Reading a nanobody interface swap by swap

The target is a biofilm development regulator of the YmgB/AriR family, from Erwiniaceae.

Target sequence: MPQTRVGPALQNYLDSPDEQYATEAAIIGSIVRKLVATTGHVNNRAIILALVNELESKNNPIHQDVLRNCLQIVVGHTPDENN

Starting nanobody, numbered sequentially along the chain: QVQLVESGGGSVQAGGSLRLSCAASGNISGILSMGWFRQAPGKEREGVAALTTATGKTYYADSVKGRFTVSLDNAKNTVYLQMNSLKPEDTALYYCAASKLYLGDYILRAEKYAYWGQGTQVTVSA

Predicted starting complex, target first:
Amino acid sequence: MPQTRVGPALQNYLDSPDEQYATEAAIIGSIVRKLVATTGHVNNRAIILALVNELESKNNPIHQDVLRNCLQIVVGHTPDENN
Amino acid sequence: QVQLVESGGGSVQAGGSLRLSCAASGNISGILSMGWFRQAPGKEREGVAALTTATGKTYYADSVKGRFTVSLDNAKNTVYLQMNSLKPEDTALYYCAASKLYLGDYILRAEKYAYWGQGTQVTVSA
Repeated sequence: MPQTRVGPALQNYLDSPDEQYATEAAIIGSIVRKLVATTGHVNNRAIILALVNELESKNNPIHQDVLRNCLQIVVGHTPDENN
Repeated sequence: QVQLVESGGGSVQAGGSLRLSCAASGNISGILSMGWFRQAPGKEREGVAALTTATGKTYYADSVKGRFTVSLDNAKNTVYLQMNSLKPEDTALYYCAASKLYLGDYILRAEKYAYWGQGTQVTVSA
């Protein structure tokens, strides 16, 4: 099972995000670039983990509502692998 | 659709131990929170123990801290509740629940959960 890139559904969304979620799309894109730069690979699961770690940080500069929206975007574009 | 099936309930004397299991199946991608709730006759359903699936961070009701341990086996998609030093006041119907939301400090609030199991009875005799 390949875990070396962002899933196609999420990538398609990030290429043309809803205008109202442009900030969230930018944050997700920044996380993707950071993961590639630091570990050499990325998948939707790694993005989810990064977002949850940001939400659990007490010194988080990003507003929690925005981070929760980011999580819902990634989760909503992560297909069920068992189906 | 997420299906949750609890097992491991039963009767035990005070001071005893039980381990509950909750197997998750169906559209389980994106479940961010899982936990255990309980309801005694004539009382409101209350949160017992829960965890954030991504990080494994656990949360406990004060009444069970130090006695109960919640854990997750990702390979089996199964959450466990190890209950030690059981007391008669732990007698209740225990439910497994799951949410596709990050809940944080609200993770023990039953109204935040969309998916529920059928429950498994735990009875602790004096």

Every structure and binding outcome here is computed rather than measured.

Q: Which direction does binding move with the nanobody swaps Ile28Val, Gly30Gln and Tyr59Asp?

A: Nowhere; predicted binding stays about flat. In CDR1, Gln30 rests against target Val75 and hydrogen-bonds to the backbone of Val75 and Thr78, while Val28 only grazes target Asp80. In CDR2, Asp59 loses tyrosine's light touch on target Glu56. Gains and losses may cancel. The starting design remains the incumbent, the best so far.

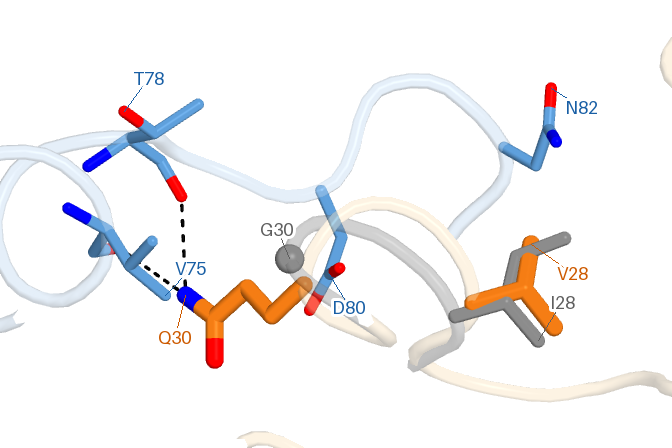
Gly30Gln and Ile28Val near target Val75, Thr78, Asp80 and Asn82, with old side chains gray, new ones orange and target residues blue. Each close-up shows one of several predicted models, with close polar atoms joined by dashes; the discussion ignores those that don't recur across predictions.

Q: If Gly26Asn, Gly30Gln and Thr52Leu were adopted, would they be worth keeping?

A: Yes, predicted binding improves. Gln30 makes the same backbone bonds, and Asn26 has no lasting contact. Leu52 in CDR2 settles against target Glu56, which also gains a salt bridge from binder Lys57 and a hydrogen bond from binder Tyr59. No swap can claim sole credit, and all three enter the incumbent.

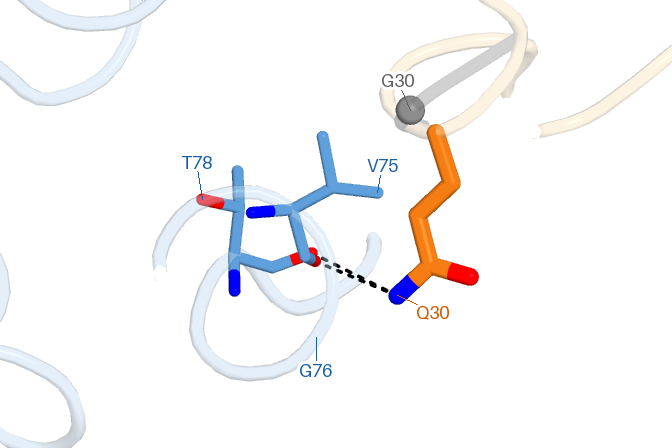
Gly30Gln beside target Val75, Gly76 and Thr78.

Q: What does Tyr102Ile do to affinity for the target?

A: It sharply lowers predicted affinity, and no reliable binding arrangement emerges. Tyr102 in CDR3 lies against target Val52, Leu55, Glu56, Arg68 and Leu71, hydrogen-bonding to Glu56 and, through backbone, to Arg68. Isoleucine probably lacks the reach and polar tip to serve this mixed surface.

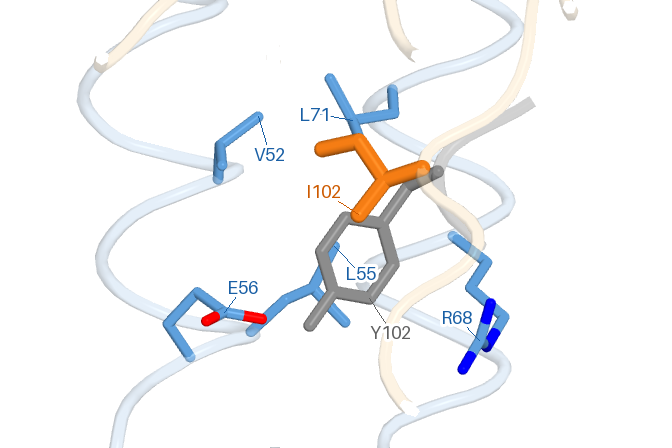
Tyr102Ile laid onto the earlier pose, with target Val52, Leu55, Glu56, Arg68 and Leu71.

Q: Which way does binding go with Asn27Thr, Lys57Arg and Tyr102Phe?

A: Steeply downward in the prediction, with no trustworthy pose. Phenylalanine keeps the ring but lacks the hydroxyl that can bond to target Glu56. That is a plausible cause, though the variant also alters Lys57's salt bridge to Glu56 and Asn27's faint contact with target Asp80.

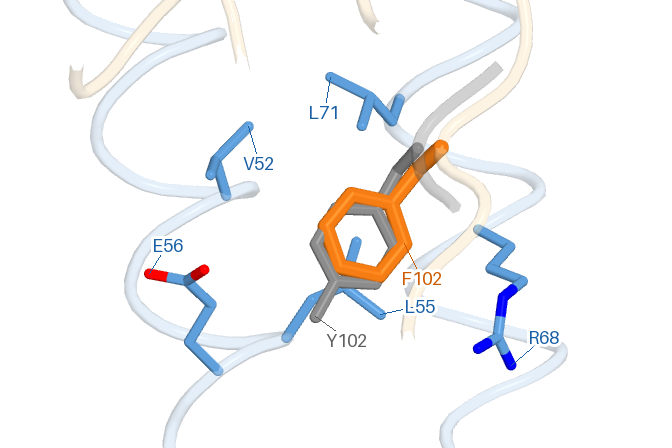
Tyr102Phe among target Val52, Leu55, Glu56, Arg68 and Leu71.

Q: Would Ile28Val and Ala114Ser be worth keeping?

A: Yes, modelled binding improves, and both join the incumbent. Val28 brushes target Asp80, where isoleucine has no steady contact, and position 114 in CDR3 stays off the target either way. The contacts do little to explain the gain.

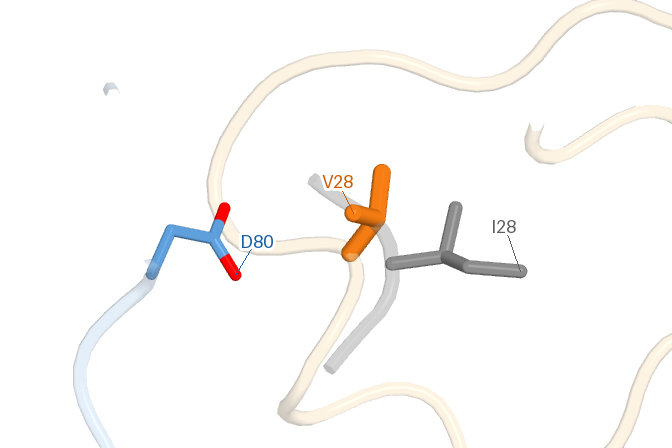
Ile28Val beside target Asp80.

Q: What do Asn26Thr, Leu32Gly and Tyr102Arg do to affinity?

A: They cut predicted affinity heavily, and the nanobody docks differently. Gly32 in CDR1 loses leucine's hydrophobic contact with target Leu71 and Val75, and Thr26 loses a faint one with Asp80. Arg102 leaves tyrosine's site for target Gly76 and His77. Removing two large anchors together likely unseats the interface.

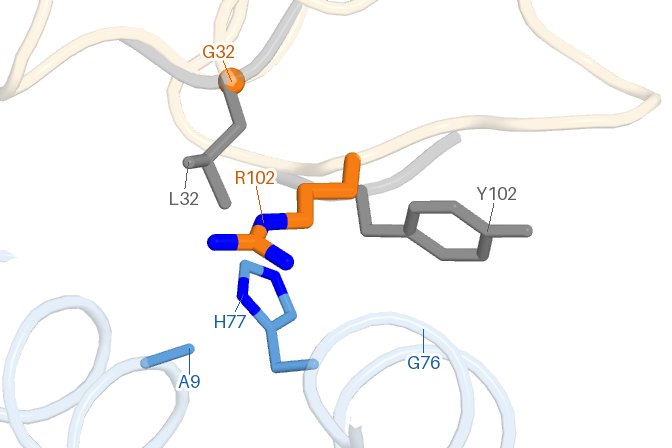
Tyr102Arg and Leu32Gly, with the old binder laid onto the new pose, and target Ala9, Gly76 and His77.

Q: Where does binding move with Gln30Gly and Asp105Pro?

A: Far downward, by prediction. Gly30 merely grazes target Val75 and has no side chain to bond with the backbone of Val75 and Thr78. That is the visible loss, although Pro105, which like the aspartate makes no steady contact here, could also distort CDR3.

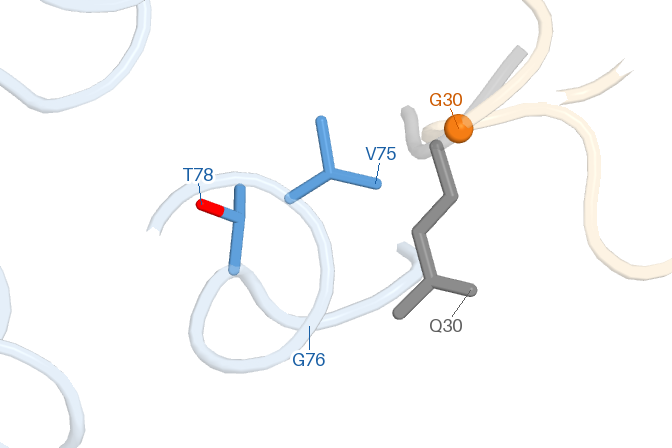
Gln30Gly beside target Val75, Gly76 and Thr78.

Q: If Asn27Ile and Tyr102Val were adopted, would binding benefit?

A: No, computed binding falls steeply and no convincing complex forms. In the incumbent, Asn27 has a backbone hydrogen bond to target Asp80. Valine is even shorter than the isoleucine tried alone at 102, so losing tyrosine may be explanation enough.

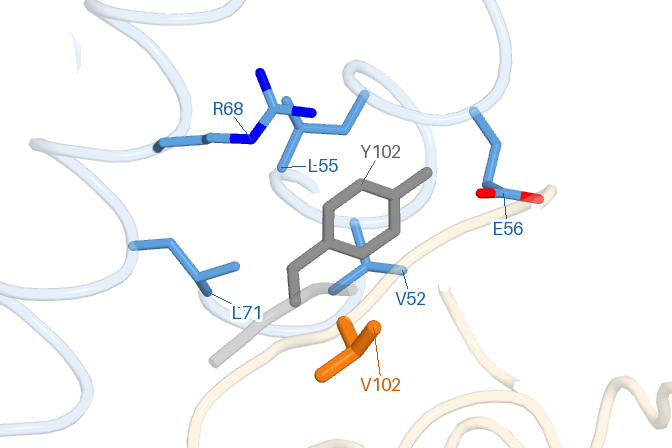
Tyr102Val laid onto the earlier pose, with target Val52, Leu55, Glu56, Arg68 and Leu71.

Q: How do Asn26Gly, Leu52Arg and Tyr102Glu affect affinity?

A: They lower predicted affinity greatly, leaving the pose uncertain. Binder Leu52 and Tyr102 both lean on target Glu56, while Asn26 only skims Asp80. Glutamate at 102 would remove the ring and bring like charges together, and any attraction from Arg52 apparently cannot compensate.

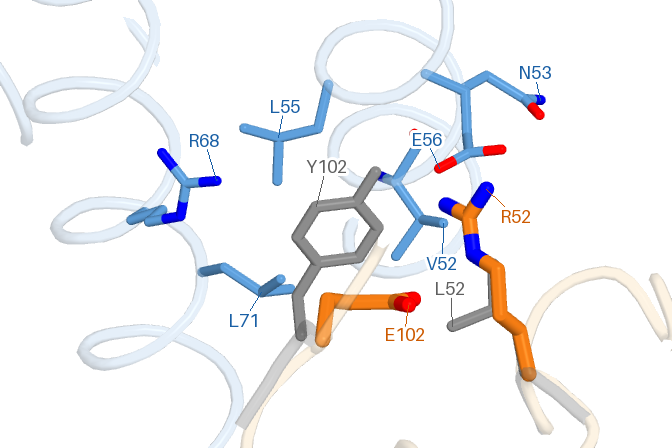
Tyr102Glu and Leu52Arg laid onto the earlier pose, with target Val52, Asn53, Leu55, Glu56, Arg68 and Leu71.

Q: Which direction does binding take with Ser29Gly and Lys100Gly?

A: Sharply downward in the model. Both original residues touch the target only lightly, and Gly29 even gains a backbone bond to target Asp80. However, binder Gln30 loses its bonds to target Val75 and Thr78. Glycines may loosen CDR1 and CDR3 enough to misplace a useful neighbor.

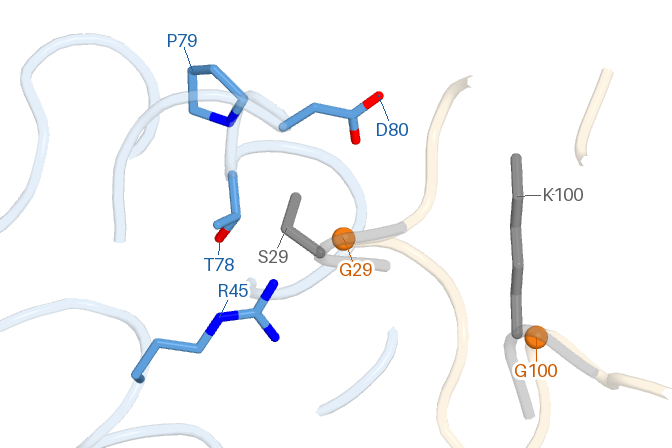
Ser29Gly and Lys100Gly, with target Arg45, Thr78, Pro79 and Asp80.

Q: Would Ala54Tyr and Tyr59Phe earn a place?

A: No, predicted binding declines. Ala54 in CDR2 nestles against target Leu49 and Val52, whereas the bulkier tyrosine meets Arg45, Ile48 and Leu49. Phe59, lacking a hydroxyl, gives up the hydrogen bond to target Glu56. Either change could be responsible.

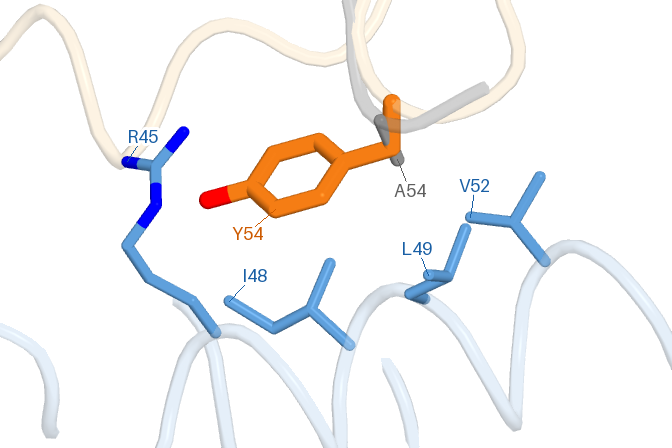
Ala54Tyr near target Arg45, Ile48, Leu49 and Val52.

Q: What does Ser29Lys do to affinity?

A: It raises predicted affinity, and Lys29 enters the incumbent. Serine only skims target Thr78, Pro79 and Asp80. Lysine lies along Asp80 and hydrogen-bonds with the backbone of Asp80 and Asn82. A long, positive side chain seems to suit this acidic tail, even though binder Tyr102 loses contact with target Leu71.

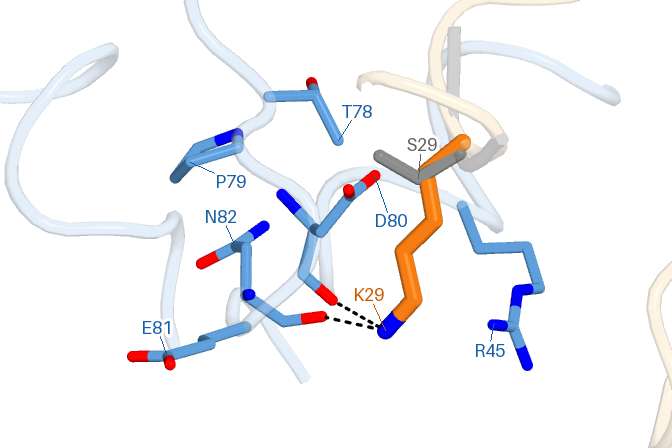
Ser29Lys with target Arg45 and the stretch from Thr78 to Asn82.

Q: Which way does Ala54Phe move binding?

A: Far downward, the prediction says. The ring trades alanine's contact with target Val52 for Arg45 and Ile48, and although binder Tyr102 regains target Leu71, that is no rescue. This swap comes alone, so it suggests that position 54 needs to stay small for CDR2 to sit close.

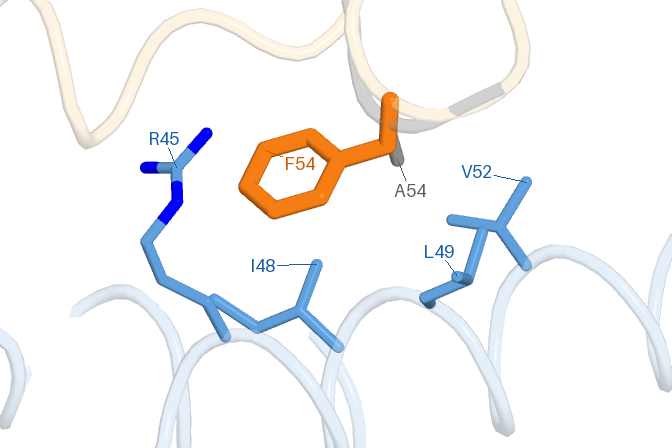
Ala54Phe near target Arg45, Ile48, Leu49 and Val52.

Q: If Leu101Ile were adopted, would it be worth keeping?

A: Yes, computed binding improves, and Ile101 joins the incumbent. It actually touches target Gln72 less than leucine does, while neighboring Tyr102 gains target Leu71 and loses Val52. Branching nearer the backbone may reposition CDR3 favorably, but the contacts leave the reason open.

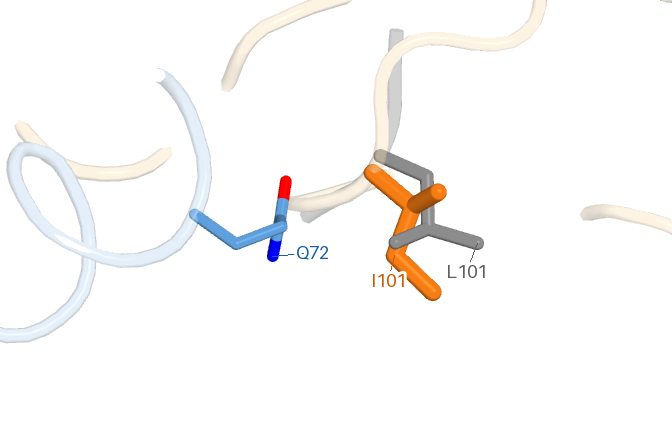
Leu101Ile beside target Gln72.

Q: What do Ala54Glu, Tyr59Arg and Asp105Trp do to affinity?

A: They lower predicted affinity drastically, with no dependable pose. Glu54 brings charge toward hydrophobic target Leu49 and Val52, and Arg59 replaces a hydrogen-bond partner of target Glu56. Trp105 cannot make the salt bridge that Asp105 now forms with target Lys58. The blame cannot be divided.

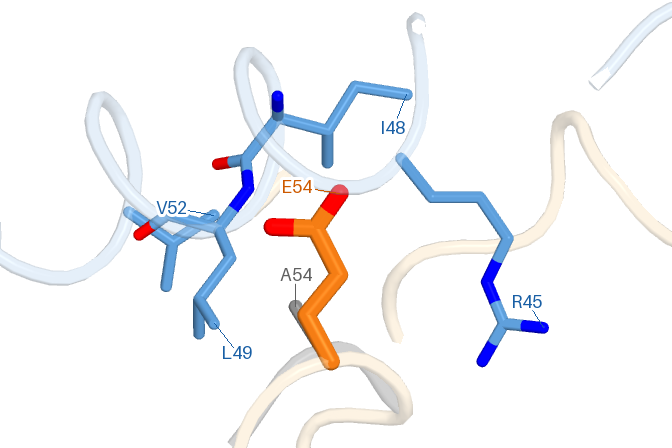
Ala54Glu laid onto the earlier pose, with target Arg45, Ile48, Leu49 and Val52.

Q: Where does Lys29Arg take binding?

A: Nowhere much; the prediction is about level. Arginine keeps lysine's contact with target Asp80 and adds Asn82. Both are long and positive, which may be what matters here. The incumbent keeps Lys29.

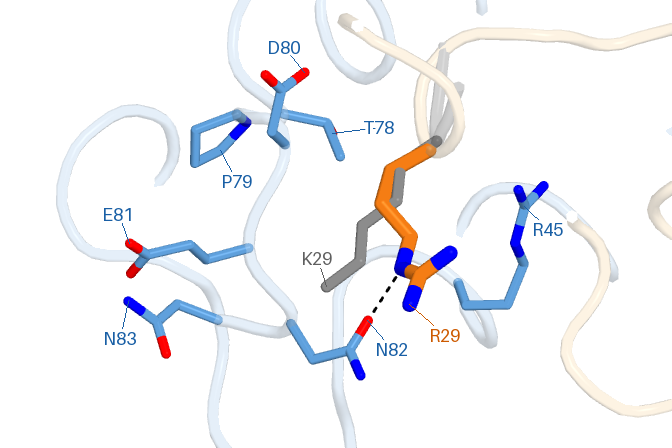
Lys29Arg with target Arg45 and the stretch from Thr78 to Asn83.

Q: Would Leu32Tyr be worth adopting?

A: No, predicted binding drops steeply, and the model cannot place the nanobody with confidence. Leucine fits against target Leu71 and Val75, and a larger, rigid ring with a polar tip probably crowds that hydrophobic patch.

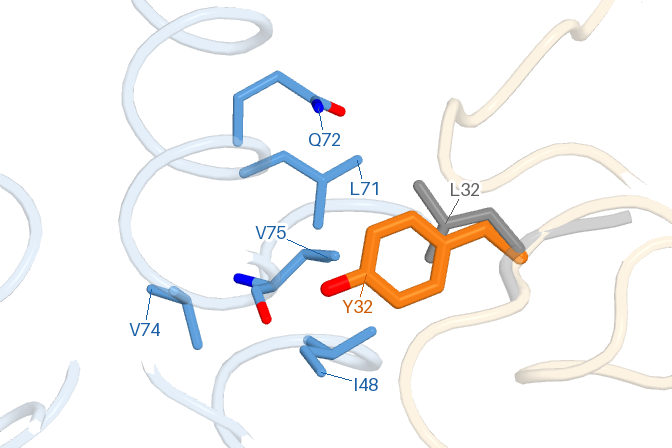
Leu32Tyr laid onto the earlier pose, with target Ile48, Leu71, Gln72, Val74 and Val75.

Q: How do Lys29Gln and Lys100Tyr change affinity?

A: They lower modelled affinity greatly. Neutral Gln29 leaves target Asp80 and only brushes Arg45 and Ile48, while Tyr100 touches target Gln72 and Val75 as lightly as lysine does. Binder Gln30 also loses its bond to Val75, and binder Asp105 its salt bridge to target Lys58, suggesting a disturbance across both loops.

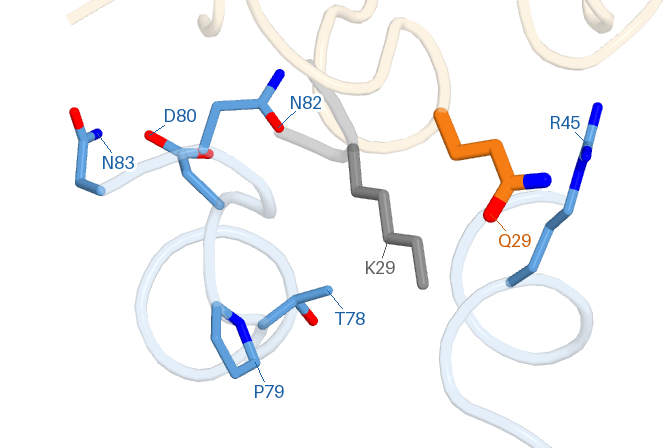
Lys29Gln with target Arg45, Thr78, Pro79, Asp80, Asn82 and Asn83.

Q: Which direction does binding move with Gln30Met?

A: Steeply downward in the prediction. Methionine still rests on target Val75 but has no amide to bond with the backbone of Val75 and Thr78, and binder Asn27 loses its backbone bond to target Asp80. With size roughly preserved, hydrogen bonding looks like glutamine's key contribution.

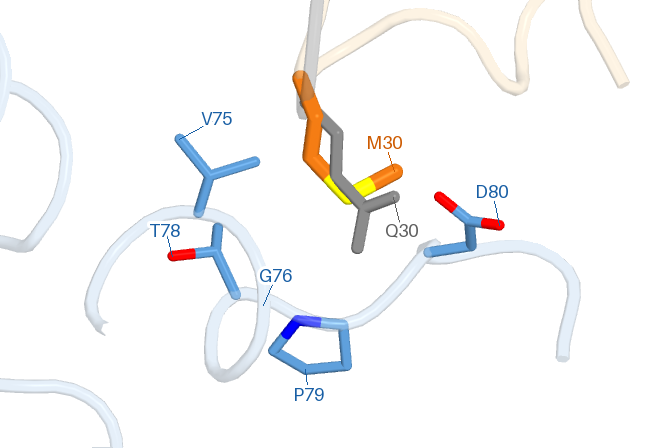
Gln30Met with target Val75, Gly76, Thr78, Pro79 and Asp80.

The best design overall carries Gly26Asn, Ile28Val, Ser29Lys, Gly30Gln, Thr52Leu, Leu101Ile and Ala114Ser. It is predicted to bind far better than the start, with a confidently modelled interface.

Final sequence: QVQLVESGGGSVQAGGSLRLSCAASNNVKQILSMGWFRQAPGKEREGVAALLTATGKTYYADSVKGRFTVSLDNAKNTVYLQMNSLKPEDTALYYCAASKIYLGDYILRAEKYSYWGQGTQVTVSA

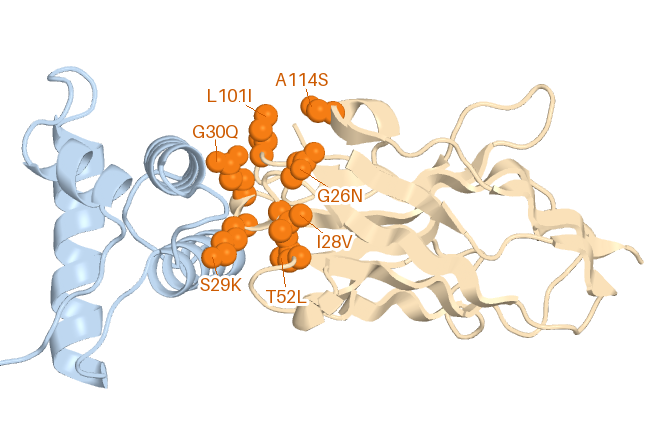
The whole final complex, with the target pale blue, the binder pale orange and side chains that differ from the start as orange spheres.

Against the target's helices, the predictions favor tyrosine at binder position 102, its ring meeting Leu55, Arg68 and Leu71 and its hydroxyl suited to Glu56. They favor surrounding that glutamate with binder Leu52, Lys57 and Tyr59, and pairing binder Asp105 with target Lys58, though these positions are never tested singly. The hydrophobic patches suit modest side chains: binder Leu32 against Leu71 and Val75, and binder Ala54 against Leu49 and Val52.

Toward the target's tail, the predictions favor binder Gln30 for bonding to the backbone of Val75 and Thr78, and lysine or arginine at 29 beside Asp80, which binder Asn27 and Val28 hold through backbone bonds. Isoleucine is preferred to leucine at 101. The changes to avoid are replacing Tyr102, putting aromatic rings at 32 or 54, and removing the amide at 30. Replacing Lys100 also warrants caution, since both variants that include such a swap are predicted to bind much worse.